# Fitting a nanobody to an archaeal ferredoxin family protein

This site on an archaeal ferredoxin family protein poses a problem of mixed chemistry. Its loops display aromatic and other nonpolar side chains, while a neighbouring helical stretch sets a leucine among positive charges. A binder has to cover the oily surface while leaving each charge with water or a partner.

Target sequence: MDTTQSDSGPEPTFMGVPREKIPWWPRIDQDKCDGCAGEYDCFKFCPHRVYRKRTDPPKIEVENRYNCVVFCQACRKMCPRDAISFPDKAEILQVIKAARTASGV

Starting nanobody sequence: EVQLVESGGGLVQPGGSLTLSCAASGSTSSIEVMAWYRQAPGKKRELVAGIIKDGTPMYMDSVKGRFTISRDNAKNSVYLQMNSLRAEDTAVYYCAAIVIGYYGIPMYWGQGTLVTVSS

Co-folded model of the target and the binder:
């Protein structure tokens, strides 16, 4: 058993690729976002401190984009304005493939 | 928690074909990616192919065009159809599942199934 790939441990990698090489994080349509009229539902939902509130005017911003769990998009359904989108998963898979090819892993 | 059981390995001649199967059990609804890895003697384990929940596959270049990954979500199973097999495909093949959880992305492995490509 390969112990270097075990368990529910840290998330510095996804499929063997460093998290910072994977462009998966929420994309916010700022024309639609109004901070949920001050409720900030996506901020309240996500436990990973991906988001930061902005209060004048009320908006949501991505502060810690690499804290977003790769392929997670659960917060999308928490936005009553449909302002949150995510990249195409197929494109992310191609990024992962390219990174593994370049590193020889 | 997820358990993975591979099957379908064996001895095959060059140019031949094999189908590997991997059945997942346990908390399978959270499995986002299923993948096949392989490890040849004296080499590091390498990714072969992956498939996400929506059925989109990805193949490393060494197997593209020869191998096909597929997924049956109703059976919680993933398959690897291996065609035009070569000696360098000889390895232990491991099924892997990547679960997207609230607190992390745990990865689960099967025990492996041996594929030997030899005359």

All structures and binding effects described here are computed, and none is measured. Residues are numbered sequentially along each chain, not by an antibody scheme.

Initially, the binder's CDR3 loop lies against the target's loops, CDR2 meets the helical stretch, and CDR1 and the framework touch both. Each design is made from the incumbent, the best design so far, and compared with it.

## 1. S30N, V99S and I105F

If we introduce S30N, V99S and I105F, does predicted binding go down?

Result: No, it goes up, and this design becomes the incumbent. Binder I105 touches target E11, F14 and V69; phenylalanine keeps F14 and V69 and trades E11 for T13 and R19. Binder V33 also gains target F14. Positions 30 and 99 make no steady contact before or after, so broader packing is a plausible cause, though no replacement is isolated.

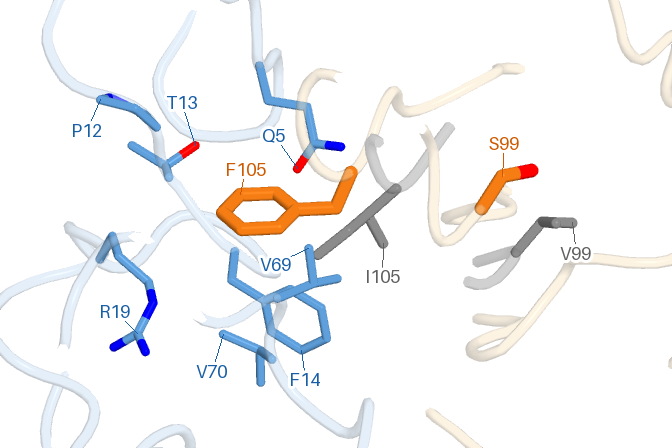
I105F and V99S near target T13, F14, R19 and V69, with old side chains gray, new ones orange and target residues blue. Here and below, any dashes link polar atoms that lie close in one sampled model; the description keeps to bonds found in a majority of the models.

## 2. I52W

Is the I52W design predicted to be a stronger or weaker binder than the incumbent?

Result: Far weaker, so the incumbent stays. In CDR2, I52 fits against target F71, K89 and L93. The tryptophan design cannot be placed reliably, perhaps because the double ring is too large for this junction of loop and helix.

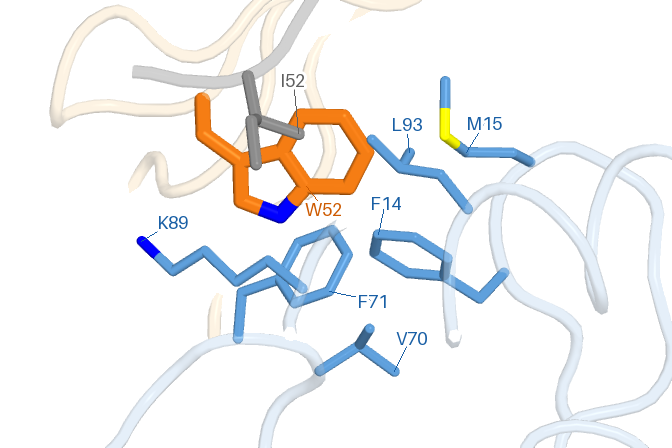
I52W beside target F71, K89 and L93.

## 3. F105S

Does F105S compromise predicted recognition of the target?

Result: No, recognition improves, and serine is carried forward. The ring's packing on target T13, F14, R19 and V69 gives way to a hydrogen bond from the binder's backbone to target E11. A small residue may let the main chain approach more favorably, so less packing need not be a loss.

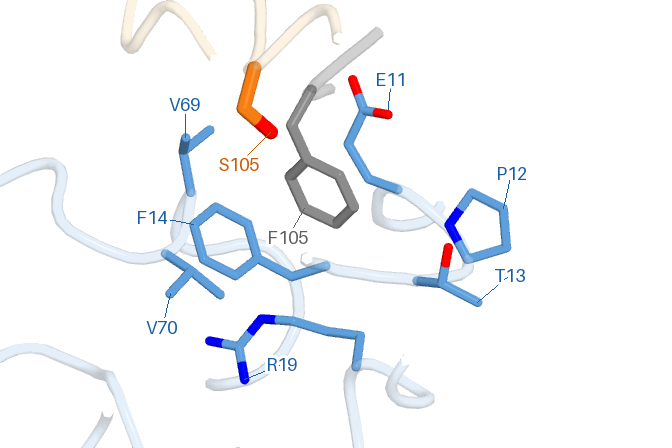
F105S near target E11, T13, F14, R19 and V69.

## 4. I100S, Y103G and S105G

With I100S, Y103G and S105G, should we expect the binder to improve?

Result: No, expect a large decline. In the incumbent's CDR3, I100 rests on target F14, F71 and C72, Y103 grazes target H48, and S105 bonds to target E11. No dependable complex emerges for the new design. Serine removes nonpolar surface and two glycines may loosen the loop, but these effects cannot be separated.

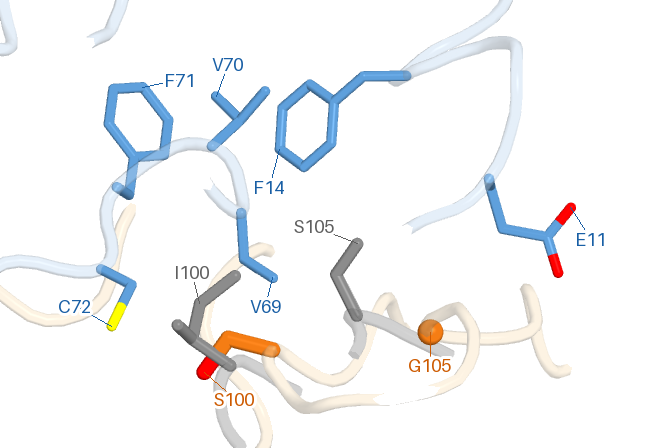
I100S and S105G near target E11, F14, F71 and C72.

## 5. I52L, P57L and I98G

Would a design with I52L, P57L and I98G bind better or worse than the incumbent?

Result: Much worse, by prediction, and its position on the target is uncertain. Beforehand, binder I52 meets target F71, K89 and L93, binder P57 brushes L93, and binder I98 covers target F14 and M15. Glycine at 98 could leave a cavity, although either CDR2 replacement may also contribute.

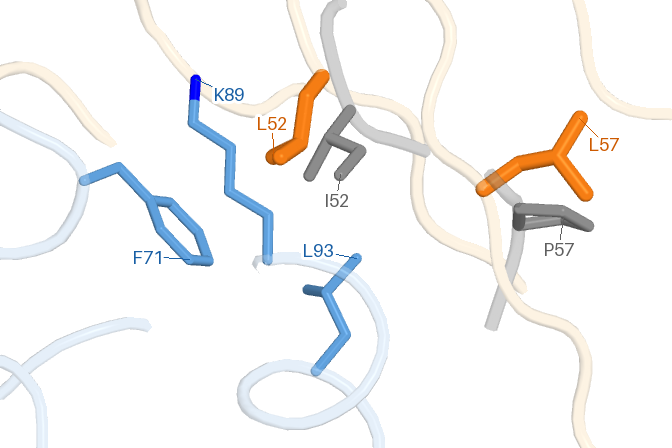
I52L and P57L beside target F71, K89 and L93.

## 6. S105K

If the incumbent acquires S105K, which way does predicted binding move?

Result: Sharply downward. Serine's backbone bond to target E11 is replaced by packing on target E11, F14 and V69 and a hydrogen bond to the backbone of target T13. Binder V33 loses target F14. The contacts alone hardly explain so large a drop; one possibility is the cost of stripping water from lysine's charge near nonpolar residues.

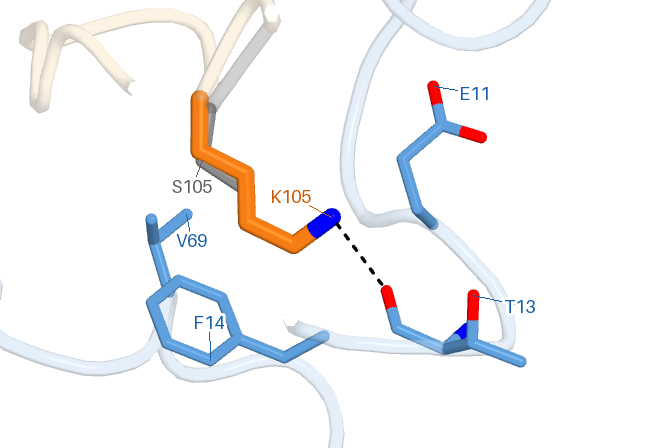
S105K among target E11, T13, F14 and V69.

## 7. V33I, I98R and S105G

Suppose we introduce V33I, I98R and S105G: does modelled binding go down?

Result: Yes, it drops steeply. Binder V33 and I98 both cover target F14 and M15, with V33 also reaching target F71. The new design has no trustworthy bound arrangement. Charged arginine seems poorly suited to that oily patch, but it is not tested alone.

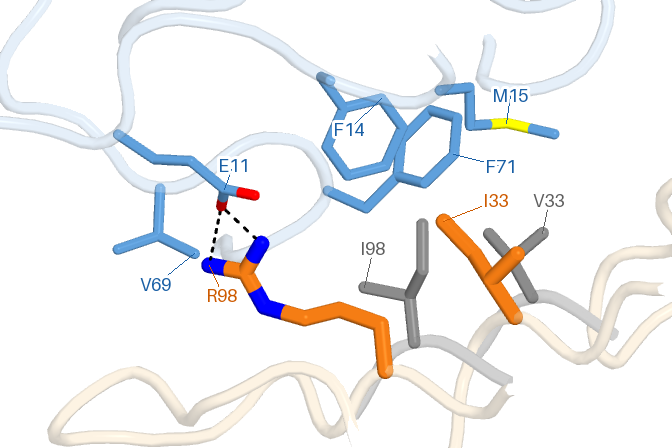
V33I and I98R near target F14, M15 and F71.

## 8. S105G and M107R

Do S105G and M107R make a stronger or weaker predicted binder?

Result: A far weaker one. In the incumbent, S105 bonds through its backbone to target E11, while binder M107 has no lasting target contact. The new complex is too uncertain to read. Added flexibility or added charge might disturb the shape of CDR3.

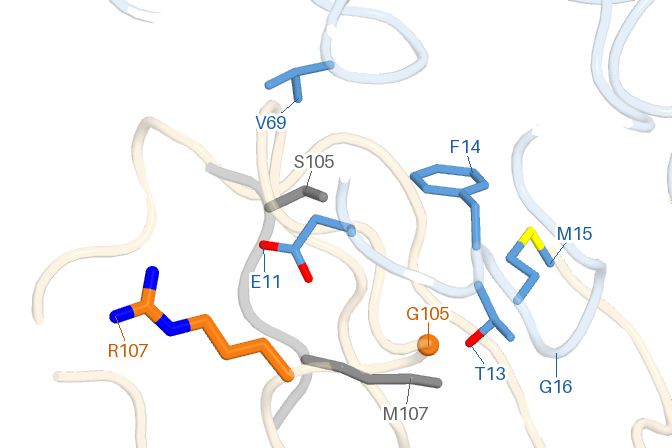
S105G and M107R laid onto the earlier design's pose, near target E11, F14, M15 and V69.

## 9. I98L

Does I98L compromise recognition of the target?

Result: Yes, predicted recognition suffers greatly. Binder I98 touches target F14 and M15, whereas leucine keeps only F14. Binder V33 and T56 also lose target F14 and L93 respectively, though binder Y103 gains target P47. Leucine and isoleucine differ only in branching, which suggests that this spot needs a particular shape as well as nonpolar character.

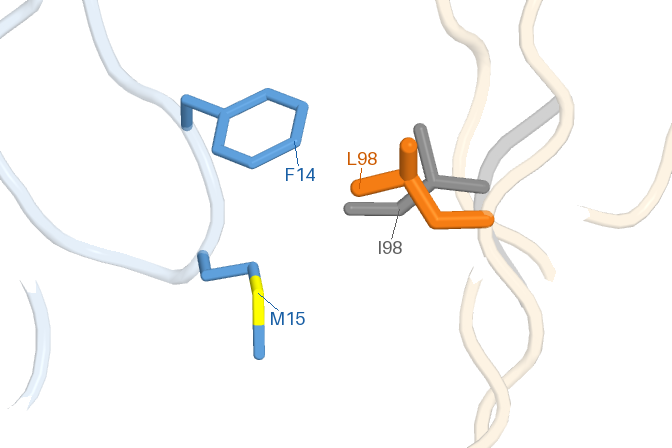
I98L beside target F14 and M15.

## 10. P57S and S105M

Should we expect P57S and S105M to improve the binder?

Result: No, expect a decline. Binder position 57 only skims target L93 with either residue. Methionine at 105 lies against target F14, V69 and V70 but lacks the backbone bond to target E11, and binder Y102 loses its hydrogen bond and packing with target F45. Those losses may outweigh the new nonpolar contact.

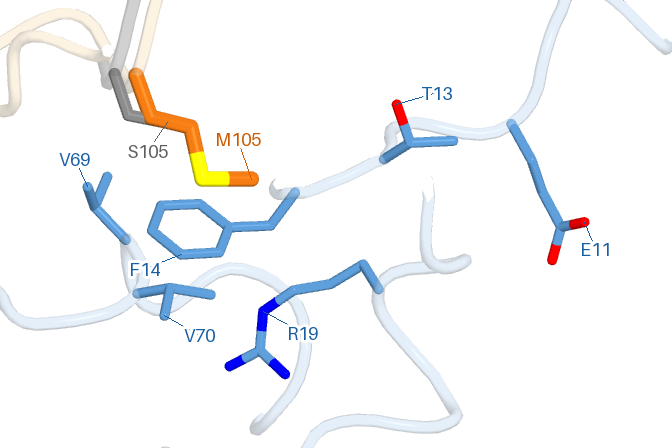
S105M near target E11, F14, V69 and V70.

## 11. Y102W and Y103F

Would the design carrying Y102W and Y103F bind better or worse?

Result: Worse than the incumbent, in the prediction. Tryptophan at 102 preserves packing on target F45 and P47 and the backbone bond to target H48, but loses tyrosine's hydrogen bond to the F45 backbone. Binder position 103 stays peripheral, brushing target H48 and now D7. The missing bond is a likely, unproven cause.

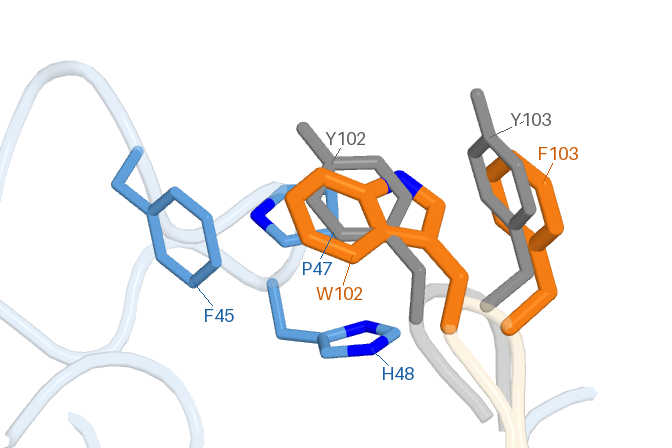
Y102W and Y103F beside target F45, P47 and H48.

## 12. S105W and P106A

If the incumbent takes on S105W and P106A, where does computed binding go?

Result: Upward, and both replacements enter the new incumbent. Position 105 exchanges its backbone bond to target E11 for packing across target T3, E11, F14 and V69. Binder V33 and T56 lose target F14 and L93 respectively. Neither proline nor alanine at 106 steadily contacts the target, but removing proline may help the broad ring settle, so the credit belongs to the pair.

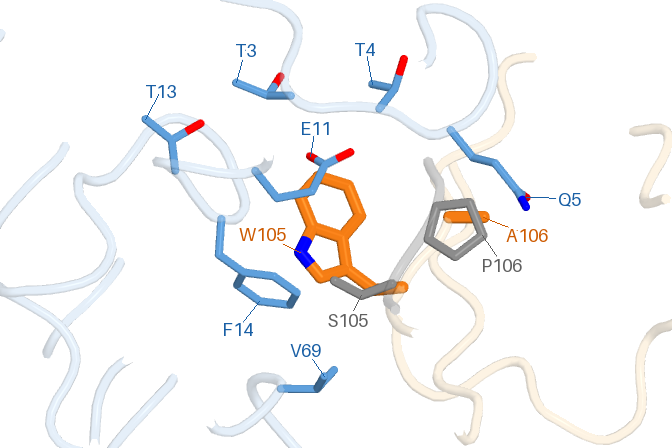
S105W and P106A near target T3, E11, F14 and V69.

## 13. M58W and Y102W

If we introduce M58W and Y102W, does predicted binding fall?

Result: Yes, by a wide margin. Like methionine, tryptophan at 58 touches target L93 and K97, and it adds target M15; binder I100 gains target F14. Binder W102 again lacks the hydrogen bond to target F45. That loss, perhaps with crowding at 58, may outweigh the extra packing.

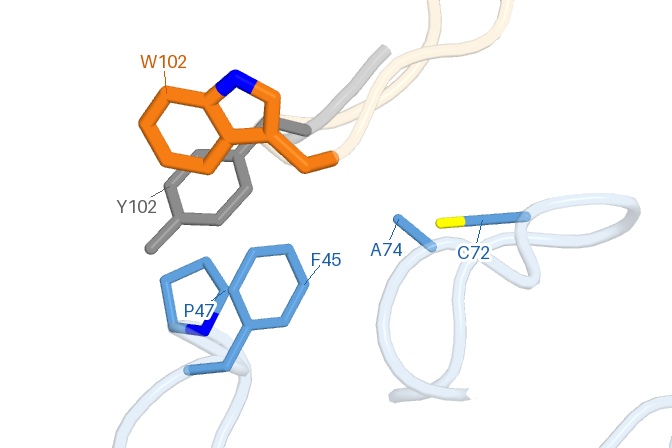
Y102W near target F45, P47, C72 and A74.

## 14. I100F and Y108E

Is the design with I100F and Y108E stronger or weaker than the incumbent?

Result: It is predicted to be much weaker. Binder I100 sits on target F71 and C72; phenylalanine leaves C72 and spreads onto target F14, V69 and V70. Binder W105 gains target T13, but binder E32 loses packing on target K89, and binder Y102 loses its hold on target F45. The larger ring may displace its neighbours, although the new charge at 108, which has no steady target contact, could also matter.

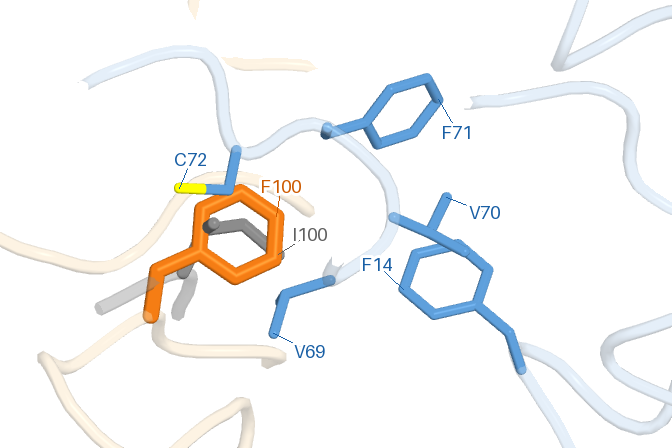
I100F among target F14, V69, V70, F71 and C72.

## 15. E32Y

Does E32Y compromise modelled recognition?

Result: Yes, recognition is compromised. In CDR1, E32 lies against target F71 and K89 and forms a salt bridge with that lysine. Tyrosine keeps the packing but cannot pair charges. Binder T56 and I100 gain target L93 and F14 respectively, so the salt bridge appears worth more than these additions.

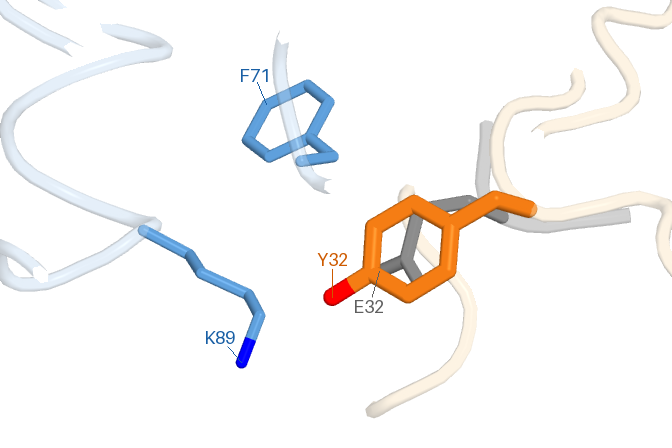
E32Y beside target F71 and K89.

## 16. I100L, Y103W and G104M

If we introduce I100L, Y103W and G104M, should we expect improvement?

Result: No, expect a steep decline. Leucine at 100 keeps target F71 but loses C72. Binder positions 103 and 104 previously make only glancing contact; now W103 rests on target P47 with a backbone bond to H48, and M104 reaches target S8 and G9. A poorer fit at 100 or the loss of glycine's backbone freedom could be responsible.

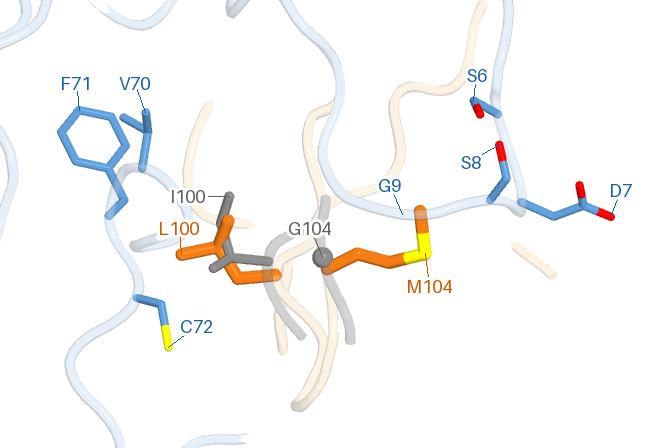
I100L and G104M near target S8, G9, F71 and C72.

## What this target wants

The best overall is design 12, which carries S30N, V99S, I105W and P106A relative to the start. It is predicted to bind far better than the starting nanobody, with a confidently modelled interface.

Final sequence: EVQLVESGGGLVQPGGSLTLSCAASGSTSNIEVMAWYRQAPGKKRELVAGIIKDGTPMYMDSVKGRFTISRDNAKNSVYLQMNSLRAEDTAVYYCAAISIGYYGWAMYWGQGTLVTVSS

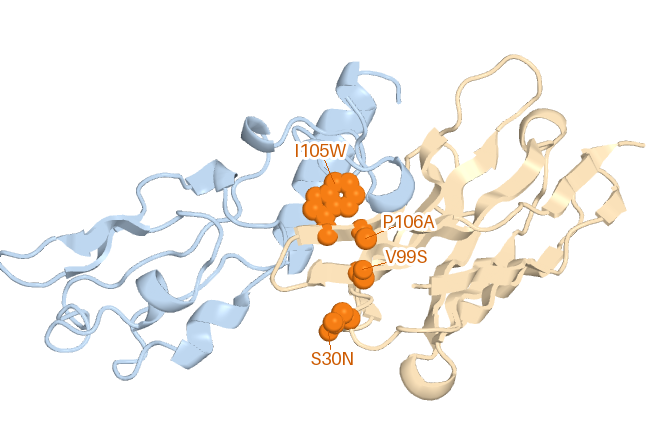
The whole final complex, with the target pale blue, the binder pale orange and side chains that differ from the start as orange spheres.

The predictions favor compact, branched nonpolar side chains at the centre: binder V33, I98 and I100 over target F14, M15, F71 and C72, and binder I52 against target K89 and L93. Around them, they favor an acidic residue at 32 for target K89 and tyrosine at 102 for the backbone of target F45. Binder M58, Y59 and D61 engage target K97 through packing, a backbone hydrogen bond and a salt bridge, though none is tested alone.

Binder position 105 follows no simple size rule. Serine does well and tryptophan paired with A106 does better, while lysine and the designs containing glycine or methionine there fare poorly.

The predictions argue against tryptophan at 52, even a change of branching at 98, and giving up the polar bonds at 32 and 102. Every design that replaces I100 also declines, though always with other replacements present. On this surface, extra contacts are a poor guide to predicted binding when they come at the expense of the existing fit.